Nanobody mutations at the surface of YxiS

The nanobody (VHH) in this study covered a largely helical surface of YxiS, a protein from Bacillaceae, where nonpolar side chains lay among charged and polar ones beside an acidic loop. All structures and outcomes were computational predictions, and none was measured in a laboratory.

YxiS target (possibly one domain of the protein): MDHRSKEKEIIEKYQQDEKMMILAFAQWCINHDIDPVEVYSIAYPQQEENTLLKEAVASTVSKEESEEIPLSSLFAVFEIYGNEELAFALSEKVKSLK

Starting nanobody: QVQLVESGGGSVQAGGSLRLSCAASGYISDFAMVGWFRQAPGKEREGVAALIVPLDMKYYADSVKGRFTVSLDNAKNTVYLQMNSLKPEDTALYYCAAAEEFSFEFLSEEPYDYWGQGTQVTVSA

Predicted complex (target, then binder):
């Protein structure tokens, strides 16, 4: 099996699963008492509404109920989808909190 | 054609535990979601637990939170539902389901493409 073909297949699958990435982002924020809508608006200030983010937030559970989501895994997914603005906004928010 | 087969059902007294297994003819890692559903006599089938496979994220219906745990064993290509502190209300036919695409409606039936035949769980008082 060609490793480049497998890597491309994995990348294409994640590009089709943007909803899954946004859910992971929203849940990570909830787990750390961060408002995902606030962070998203910092990353994309020209966007007034994001239907996927609203759906993702509605699907999250409390931090007490959620299992740990590693921050490194979340940033790896951001890199796959090319969400540099969201990754930067989140990293700055994390720095400002501790 | 993906086939799902549940096992591990049975009878248990209230307060007991059971572990259900869901085996697939294809790789579980190829799905976006695997869900557990149940249907009690005279009731509609309801979502119990969902696993978002690539991210190993887990979600539960309010009625089972803290008592049920969904998990994936990639080496065995099997999804489990560990059911603890069972109540008579948990008596139902339990189904495993899988979806190729992610949906925010992961505890609803509509997104799921493949379904098992179900395994009976009976919890006596």
């Amino acid at each position: 099996m060609d490793h480049r073909s497998k890597e491309k297949e994995i990348i294409e699958k994640y590009q089709q699963d943007e909803k899954m990435m946004i859910l992971a982002f929203a849940q990570w924020c909830i787990n750390h008492d961060i408002d995902p809508v606030e962070v998203y608006s910092i990353a994309y200030p020209q966007q007034e509404e994001n239907t996927l983010l609203k759906e993702a937030v509605a699907s999250t559970v409390s931090k007490e109920e959620s299992e740990e989501i590693p921050l490194s895994s979340l940033f790896a997914v951001f890199e796959i989808y090319g969400n540099e603005e969201l990754a930067f906004a989140l990293s700055e928010k994390v720095k400002s909190l501790k | 054609q993906v086939q799902l087969v549940e096992s591990g059902g049975g009878s248990v007294q209230a307060g007991g535990s059971l572990r259900l297994s869901c085996a697939a003819s294809g790789y579980i890692s190829d799905f976006a979601m695997v869900g557990w559903f149940r249907q009690a006599p005279g009731k509609e089938r309801e979502g119990v637990a969902a696993l978002i496979v690539p991210l190993d994220m887990k979600y539960y219906a309010d009625s089972v939170k803290g008592r049920f745990t969904v998990s994936l064993d990639n080496a065995k290509n099997t999804v489990y539902l560990q059911m603890n502190s069972l109540k008579p209300e948990d008596t139902a036919l339990y189904y495993c389901a899988a979806a190729e695409e992610f949906s925010f409606e992961f505890l609803s039936e509509e997104p799921y493409d493949y379904w098992g035949q179900g395994t009976q769980v009976t919890v006596s008082a």

Residues were numbered sequentially along each chain, without an antibody numbering scheme. In the starting design, binder CDR2 residues I52 and P54 met target M20, L55 met target V77, and M57 and Y59 lay around target L23 and Q27. Binder K58 and framework K65 formed salt bridges with target E67 and E65, respectively. CDR3 contributed F102, F104 and F106. Each variant was built on the current lead, initially this design, and compared with it.

L55M, F102V and F106S on the binder sent predicted binding sharply down. The original side chains had touched target V77, the K19/M20/L23 patch and S59, respectively. The variant could not be placed reliably, and although the loss of both rings was a plausible cause, no mutation could be blamed individually.

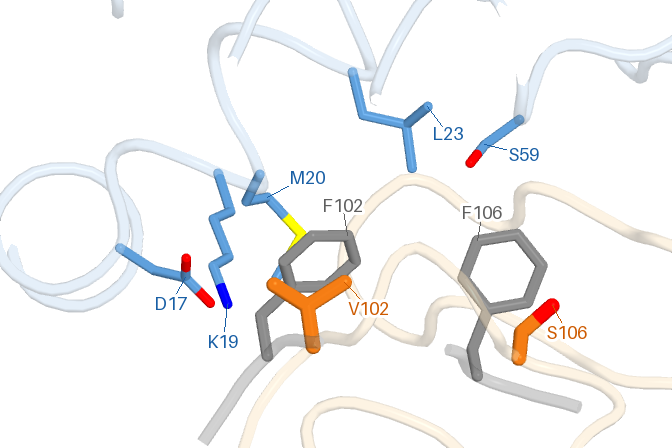
F102V and F106S near target K19, M20, L23 and S59, with old side chains gray, new ones orange and target residues blue. Throughout, dashed lines are the polar contacts of just the one model drawn; a bond that most other predictions lack is treated as absent in the text.

The P54E and F106S variant was predicted to be detrimental. At CDR2 position 54, contact with target M20 gave way to a probably repulsive approach to target D17, while the small S106 lost hold of target S59. Binder M57 and Y59 also shed nonpolar contacts, and new ones, including a hydrogen bond from Y59 to the target S59 backbone, apparently did not compensate.

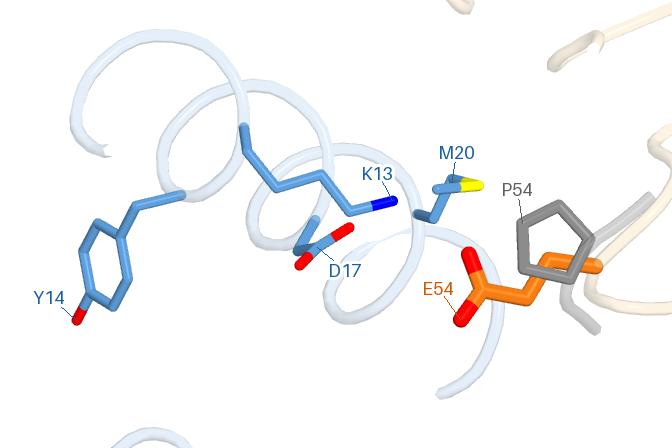
P54E near target D17 and M20.

Predicted binding after F31G, Y59L and F106N was greatly reduced, with no dependable binding geometry. F31 in CDR1 had made no lasting contact, but Y59 had touched target L23 and V61 and hydrogen-bonded to Q27. Leucine could not supply that bond, and asparagine removed the ring lying against target S59.

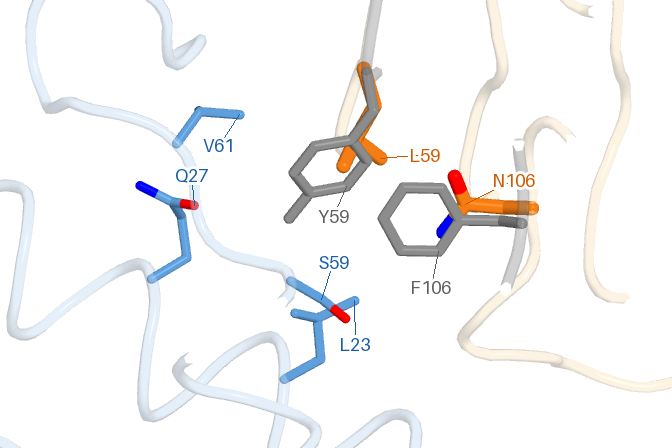
Y59L and F106N near target L23, Q27, S59 and V61.

F31M alone left predicted binding essentially flat. The backbone of M31 gained a hydrogen bond to target K13, while binder M57 lost contact with target Q27. Neither side chain at position 31 gripped the target, which may explain the indifference, and the mutation was not retained.

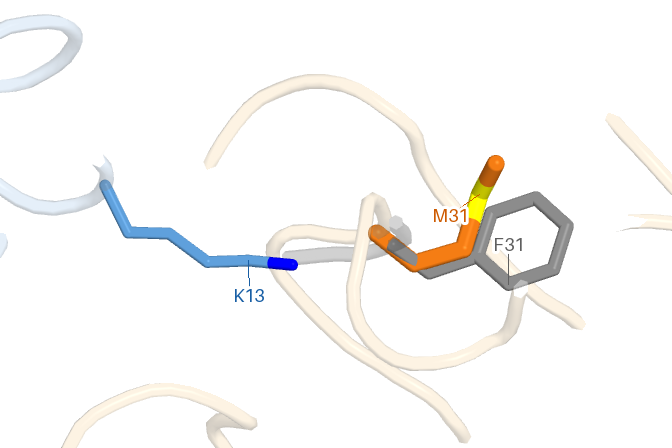
F31M near target K13.

The I52L, F102Y and F104L variant was judged highly detrimental in the prediction. The new CDR2 leucine still touched target M20, but Y102 exchanged target K19 and L23 for D17, and L104 exchanged K19 and A56 for L23. Binder P54 lost target M20, and Y59 lost its bond to target Q27. The added hydroxyl may have displaced ring 102, although its effect was not isolated.

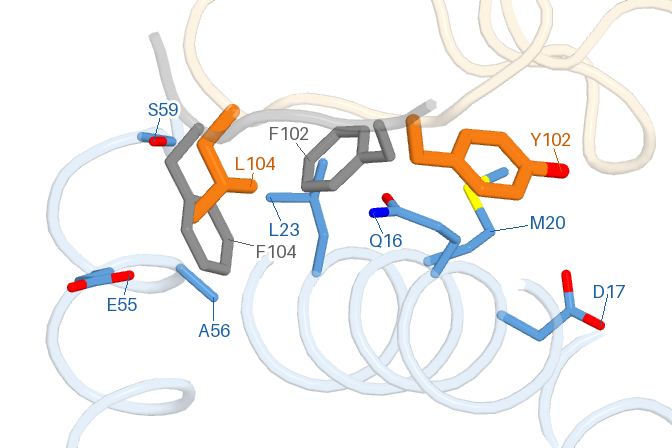
F104L and F102Y near target D17, M20, L23, E55 and A56.

Modelled binding after F104I and F106Y was improved, and this variant became the current lead. I104 kept target E55 and traded K19 and A56 for L23 and S59. Y106 kept target S59, reached L23 and hydrogen-bonded to the S59 backbone. Elsewhere, binder E101 met target K13 and M57 lost target Q27. A compact branched residue beside a hydrogen-bonding ring seemed to suit this patch, though the credit belonged to the pair.

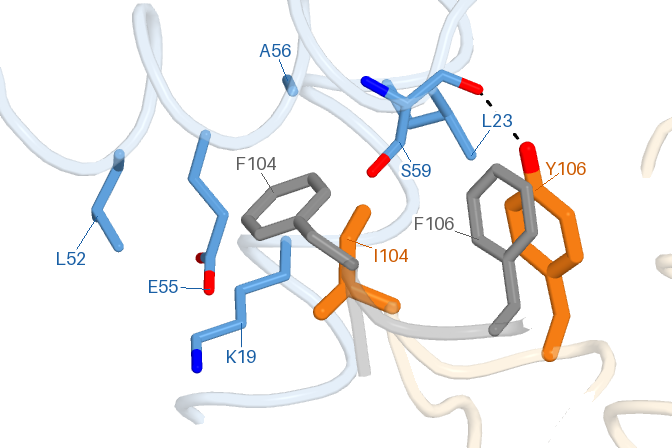
F104I and F106Y near target L23, E55, A56 and S59.

E101M in CDR3 moved predicted binding up and was carried forward. The glutamate had rested against target K13 without a salt bridge, whereas methionine touched both E12 and K13. A neutral, flexible chain could plausibly lie along their aliphatic portions without bringing a negative charge near E12.

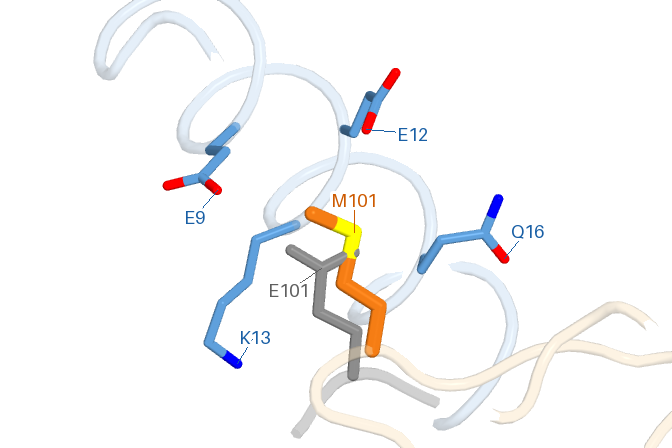
E101M near target E9, E12, K13 and Q16.

The K58H variant was predicted to be severely detrimental and yielded no trustworthy complex. The lysine had lain against target E67 and formed a salt bridge with it. Histidine, shorter and mostly uncharged at neutral pH, probably could not replace that pairing, particularly with binder D56 also near E67.

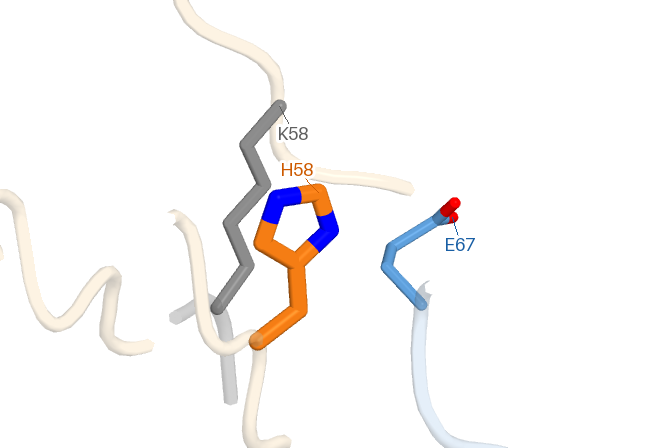
K58H near target E67.

Expected binding after F102W and I104Y fell steeply, and the nanobody's position became uncertain. F102 had nestled among target Q16, K19, M20 and L23, with I104 against L23, E55 and S59. Enlarging both side chains may have crowded the area around L23.

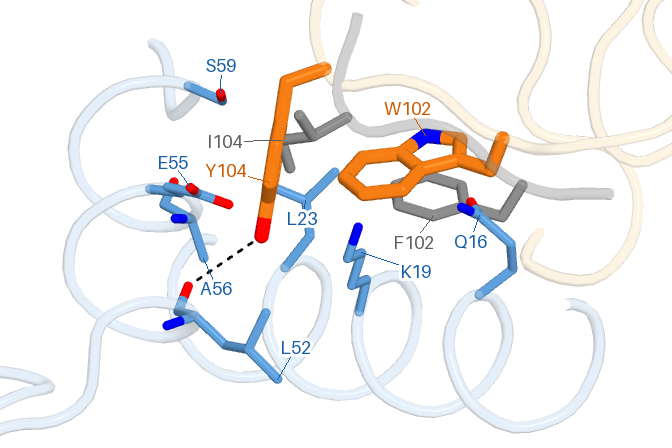
I104Y and F102W near target K19, L23, E55 and S59.

Y59F and F102L on the binder drove predicted binding far down, leaving no reliable arrangement to inspect. The first removed the hydroxyl available to target Q27, and the second removed the flat ring from the target M20/L23 patch. Preserving hydrophobic character was apparently insufficient at one or both sites.

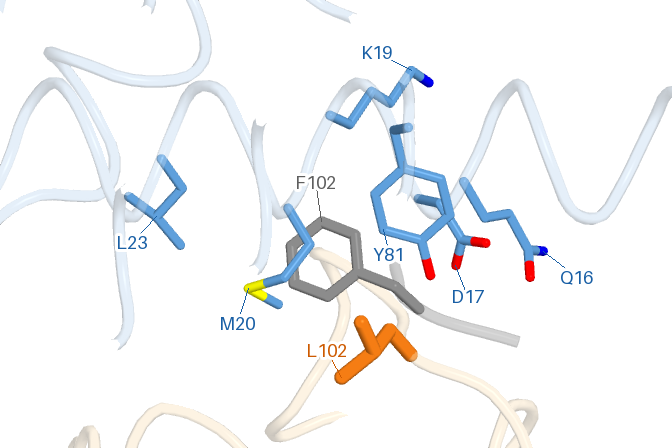
F102L near target Q16, K19, M20 and L23.

The K58N, M101H and Y106Q variant was also computed to be strongly detrimental, with its placement unresolved. It removed the charge paired with target E67, the methionine along E12 and K13, and the ring against L23 and S59. Given the K58H result, the lost charge alone might have sufficed.

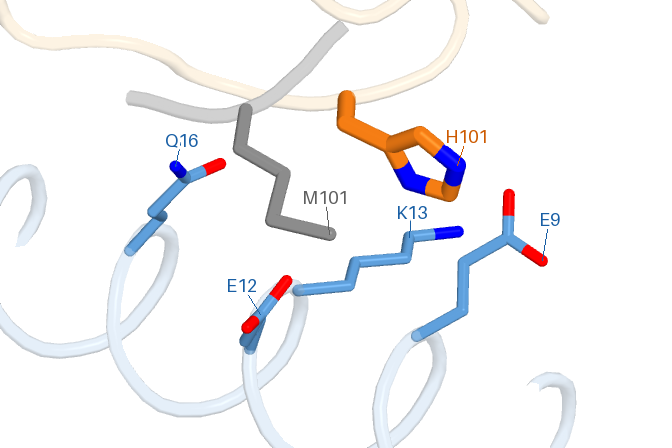
M101H near target E12 and K13.

Predicted binding after L55R was much reduced, and no convincing complex emerged. In the current lead, this CDR2 leucine sat among target A24, S73, L74 and V77. That mostly nonpolar site probably offered neither room for arginine nor a partner for its charge.

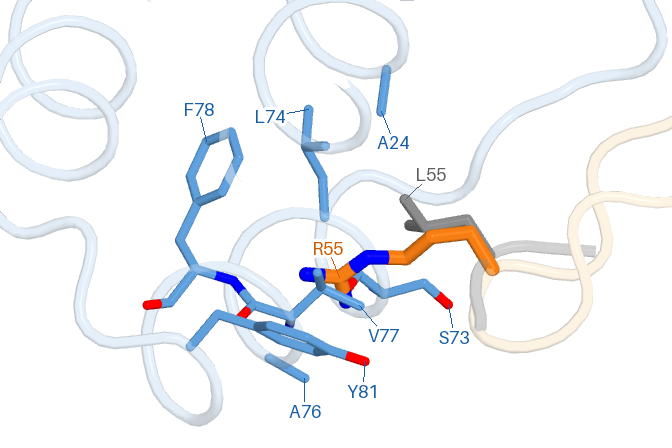
L55R, laid onto the earlier design's pose, near target A24, S73, L74 and V77.

P54V, E100A and P111A together raised predicted binding and became part of the current lead. V54 touched target M20, as proline had. In CDR3, neither E100 nor P111 had held a steady contact, and of the alanines only A100 grazed the target, at K13. Binder I52 lost target M20, and L55 lost target A24. These contacts did not explain the gain, although replacing the prolines may have let the loops settle differently.

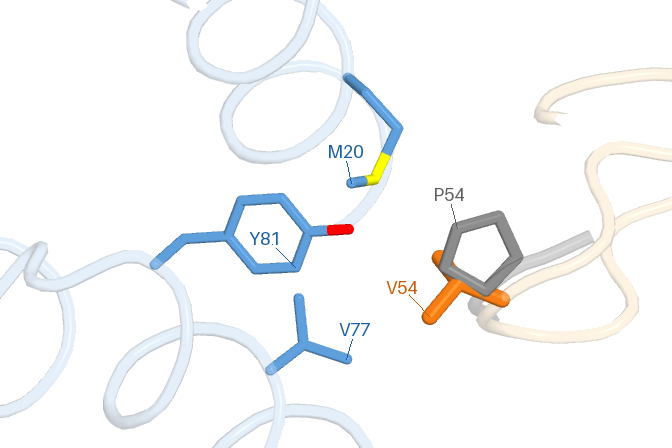
P54V near target M20, V77 and Y81.

The V54I and Y106A variant was predicted to be very detrimental and could not be positioned with confidence. Isoleucine added bulk beside target M20, while alanine removed the ring contacting target L23 and S59, along with its hydrogen bond. The latter was the larger chemical change, but the effects were not separated.

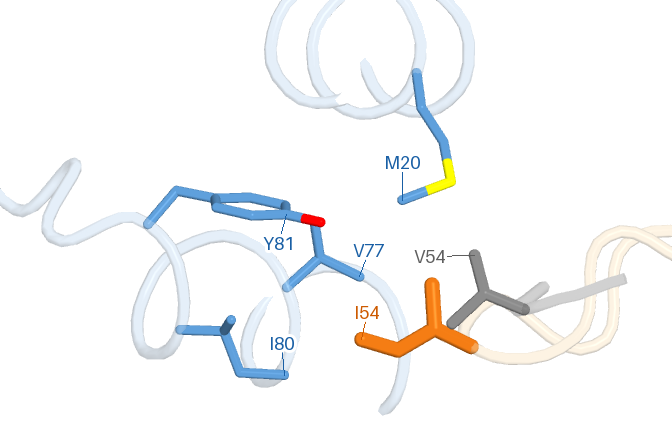
V54I near target M20, V77, I80 and Y81.

Modelled binding after F102H dropped sharply, with no settled binding mode. This single mutation isolated the ring that had contacted target Q16, K19, M20 and L23. The smaller, more polar imidazole was probably a poor match there, and the unfavorable variants containing valine, leucine, tyrosine or tryptophan were consistent with a need for phenylalanine's particular shape and nonpolarity.

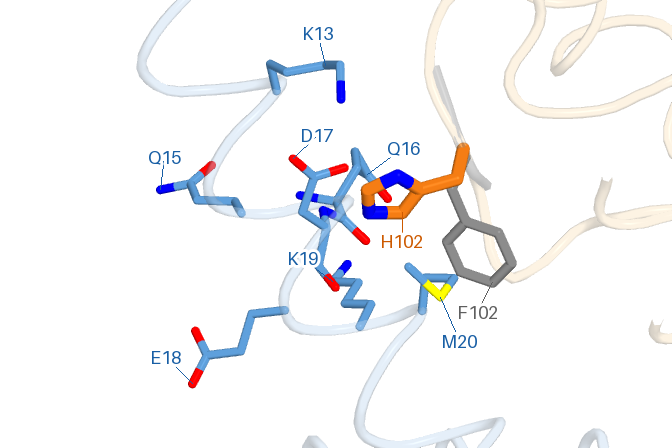
F102H, laid onto the earlier design's pose, near target Q16, K19 and M20.

Y59D, S103K and I104T on the binder sent predicted binding far down and left the complex undefined. S103 had only brushed target Q16, but Y59 and I104 had both touched target L23. Shorter, polar replacements may have uncovered that leucine, while the new lysine added positive charge to a loop facing target K13 and K19.

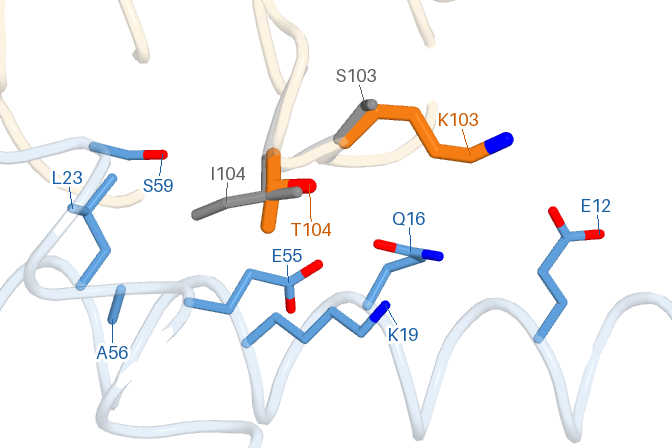
I104T and S103K, laid onto the earlier design's pose, near target Q16, K19, L23 and E55.

The Y59L variant was predicted to be detrimental, though less so than the combinations that altered this position. Leucine kept target V61 but lost L23 and the hydrogen bond to Q27. Binder I52 regained target M20, while L55 lost target S73 and K65 lost its salt bridge to target E65. Tyrosine's reach and hydroxyl therefore both appeared useful.

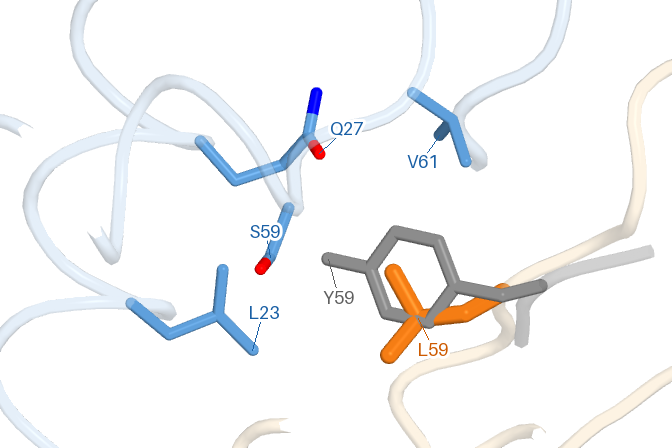
Y59L near target L23, Q27, S59 and V61.

The best design overall carried P54V, E100A, E101M, F104I, F106Y and P111A. Its interface was modelled with confidence, and its predicted binding was far better than that of the starting nanobody.

Final nanobody: QVQLVESGGGSVQAGGSLRLSCAASGYISDFAMVGWFRQAPGKEREGVAALIVVLDMKYYADSVKGRFTVSLDNAKNTVYLQMNSLKPEDTALYYCAAAAMFSIEYLSEEAYDYWGQGTQVTVSA

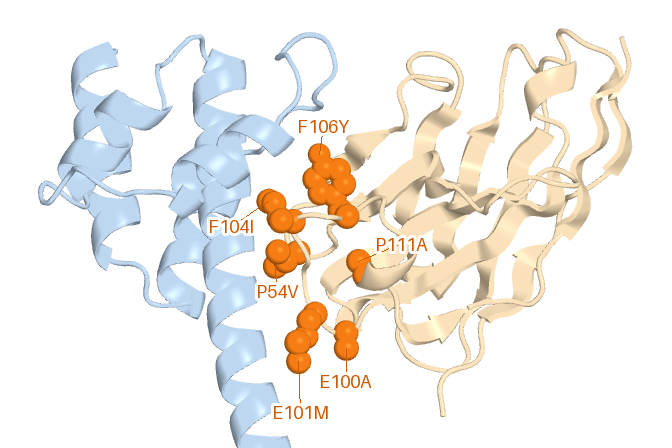
The final complex, with the target pale blue, the binder pale orange and side chains that differ from the start as orange spheres.

Overall, the predictions favored nonpolar coverage of target M20 and L23, bordered by specific polar contacts. Single mutations supported binder F102 on that patch, a nonpolar L55 against target L74 and V77, a positive K58 at target E67, Y59 bonding to target Q27, and M101 along target E12 and K13. The branched I104 and aromatic Y106 were favored as a pair around target L23 and S59, and V54 at target M20 only together with A100 and A111. Binder M57 on target A24 and I69, and K65 paired with target E65, completed the interface but were never varied. The predictions argued against charge at binder position 55, loss of charge at 58, and replacement of F102 or Y59. Less directly, they disfavored an acid at 54 near target D17 and small or non-aromatic residues at 106.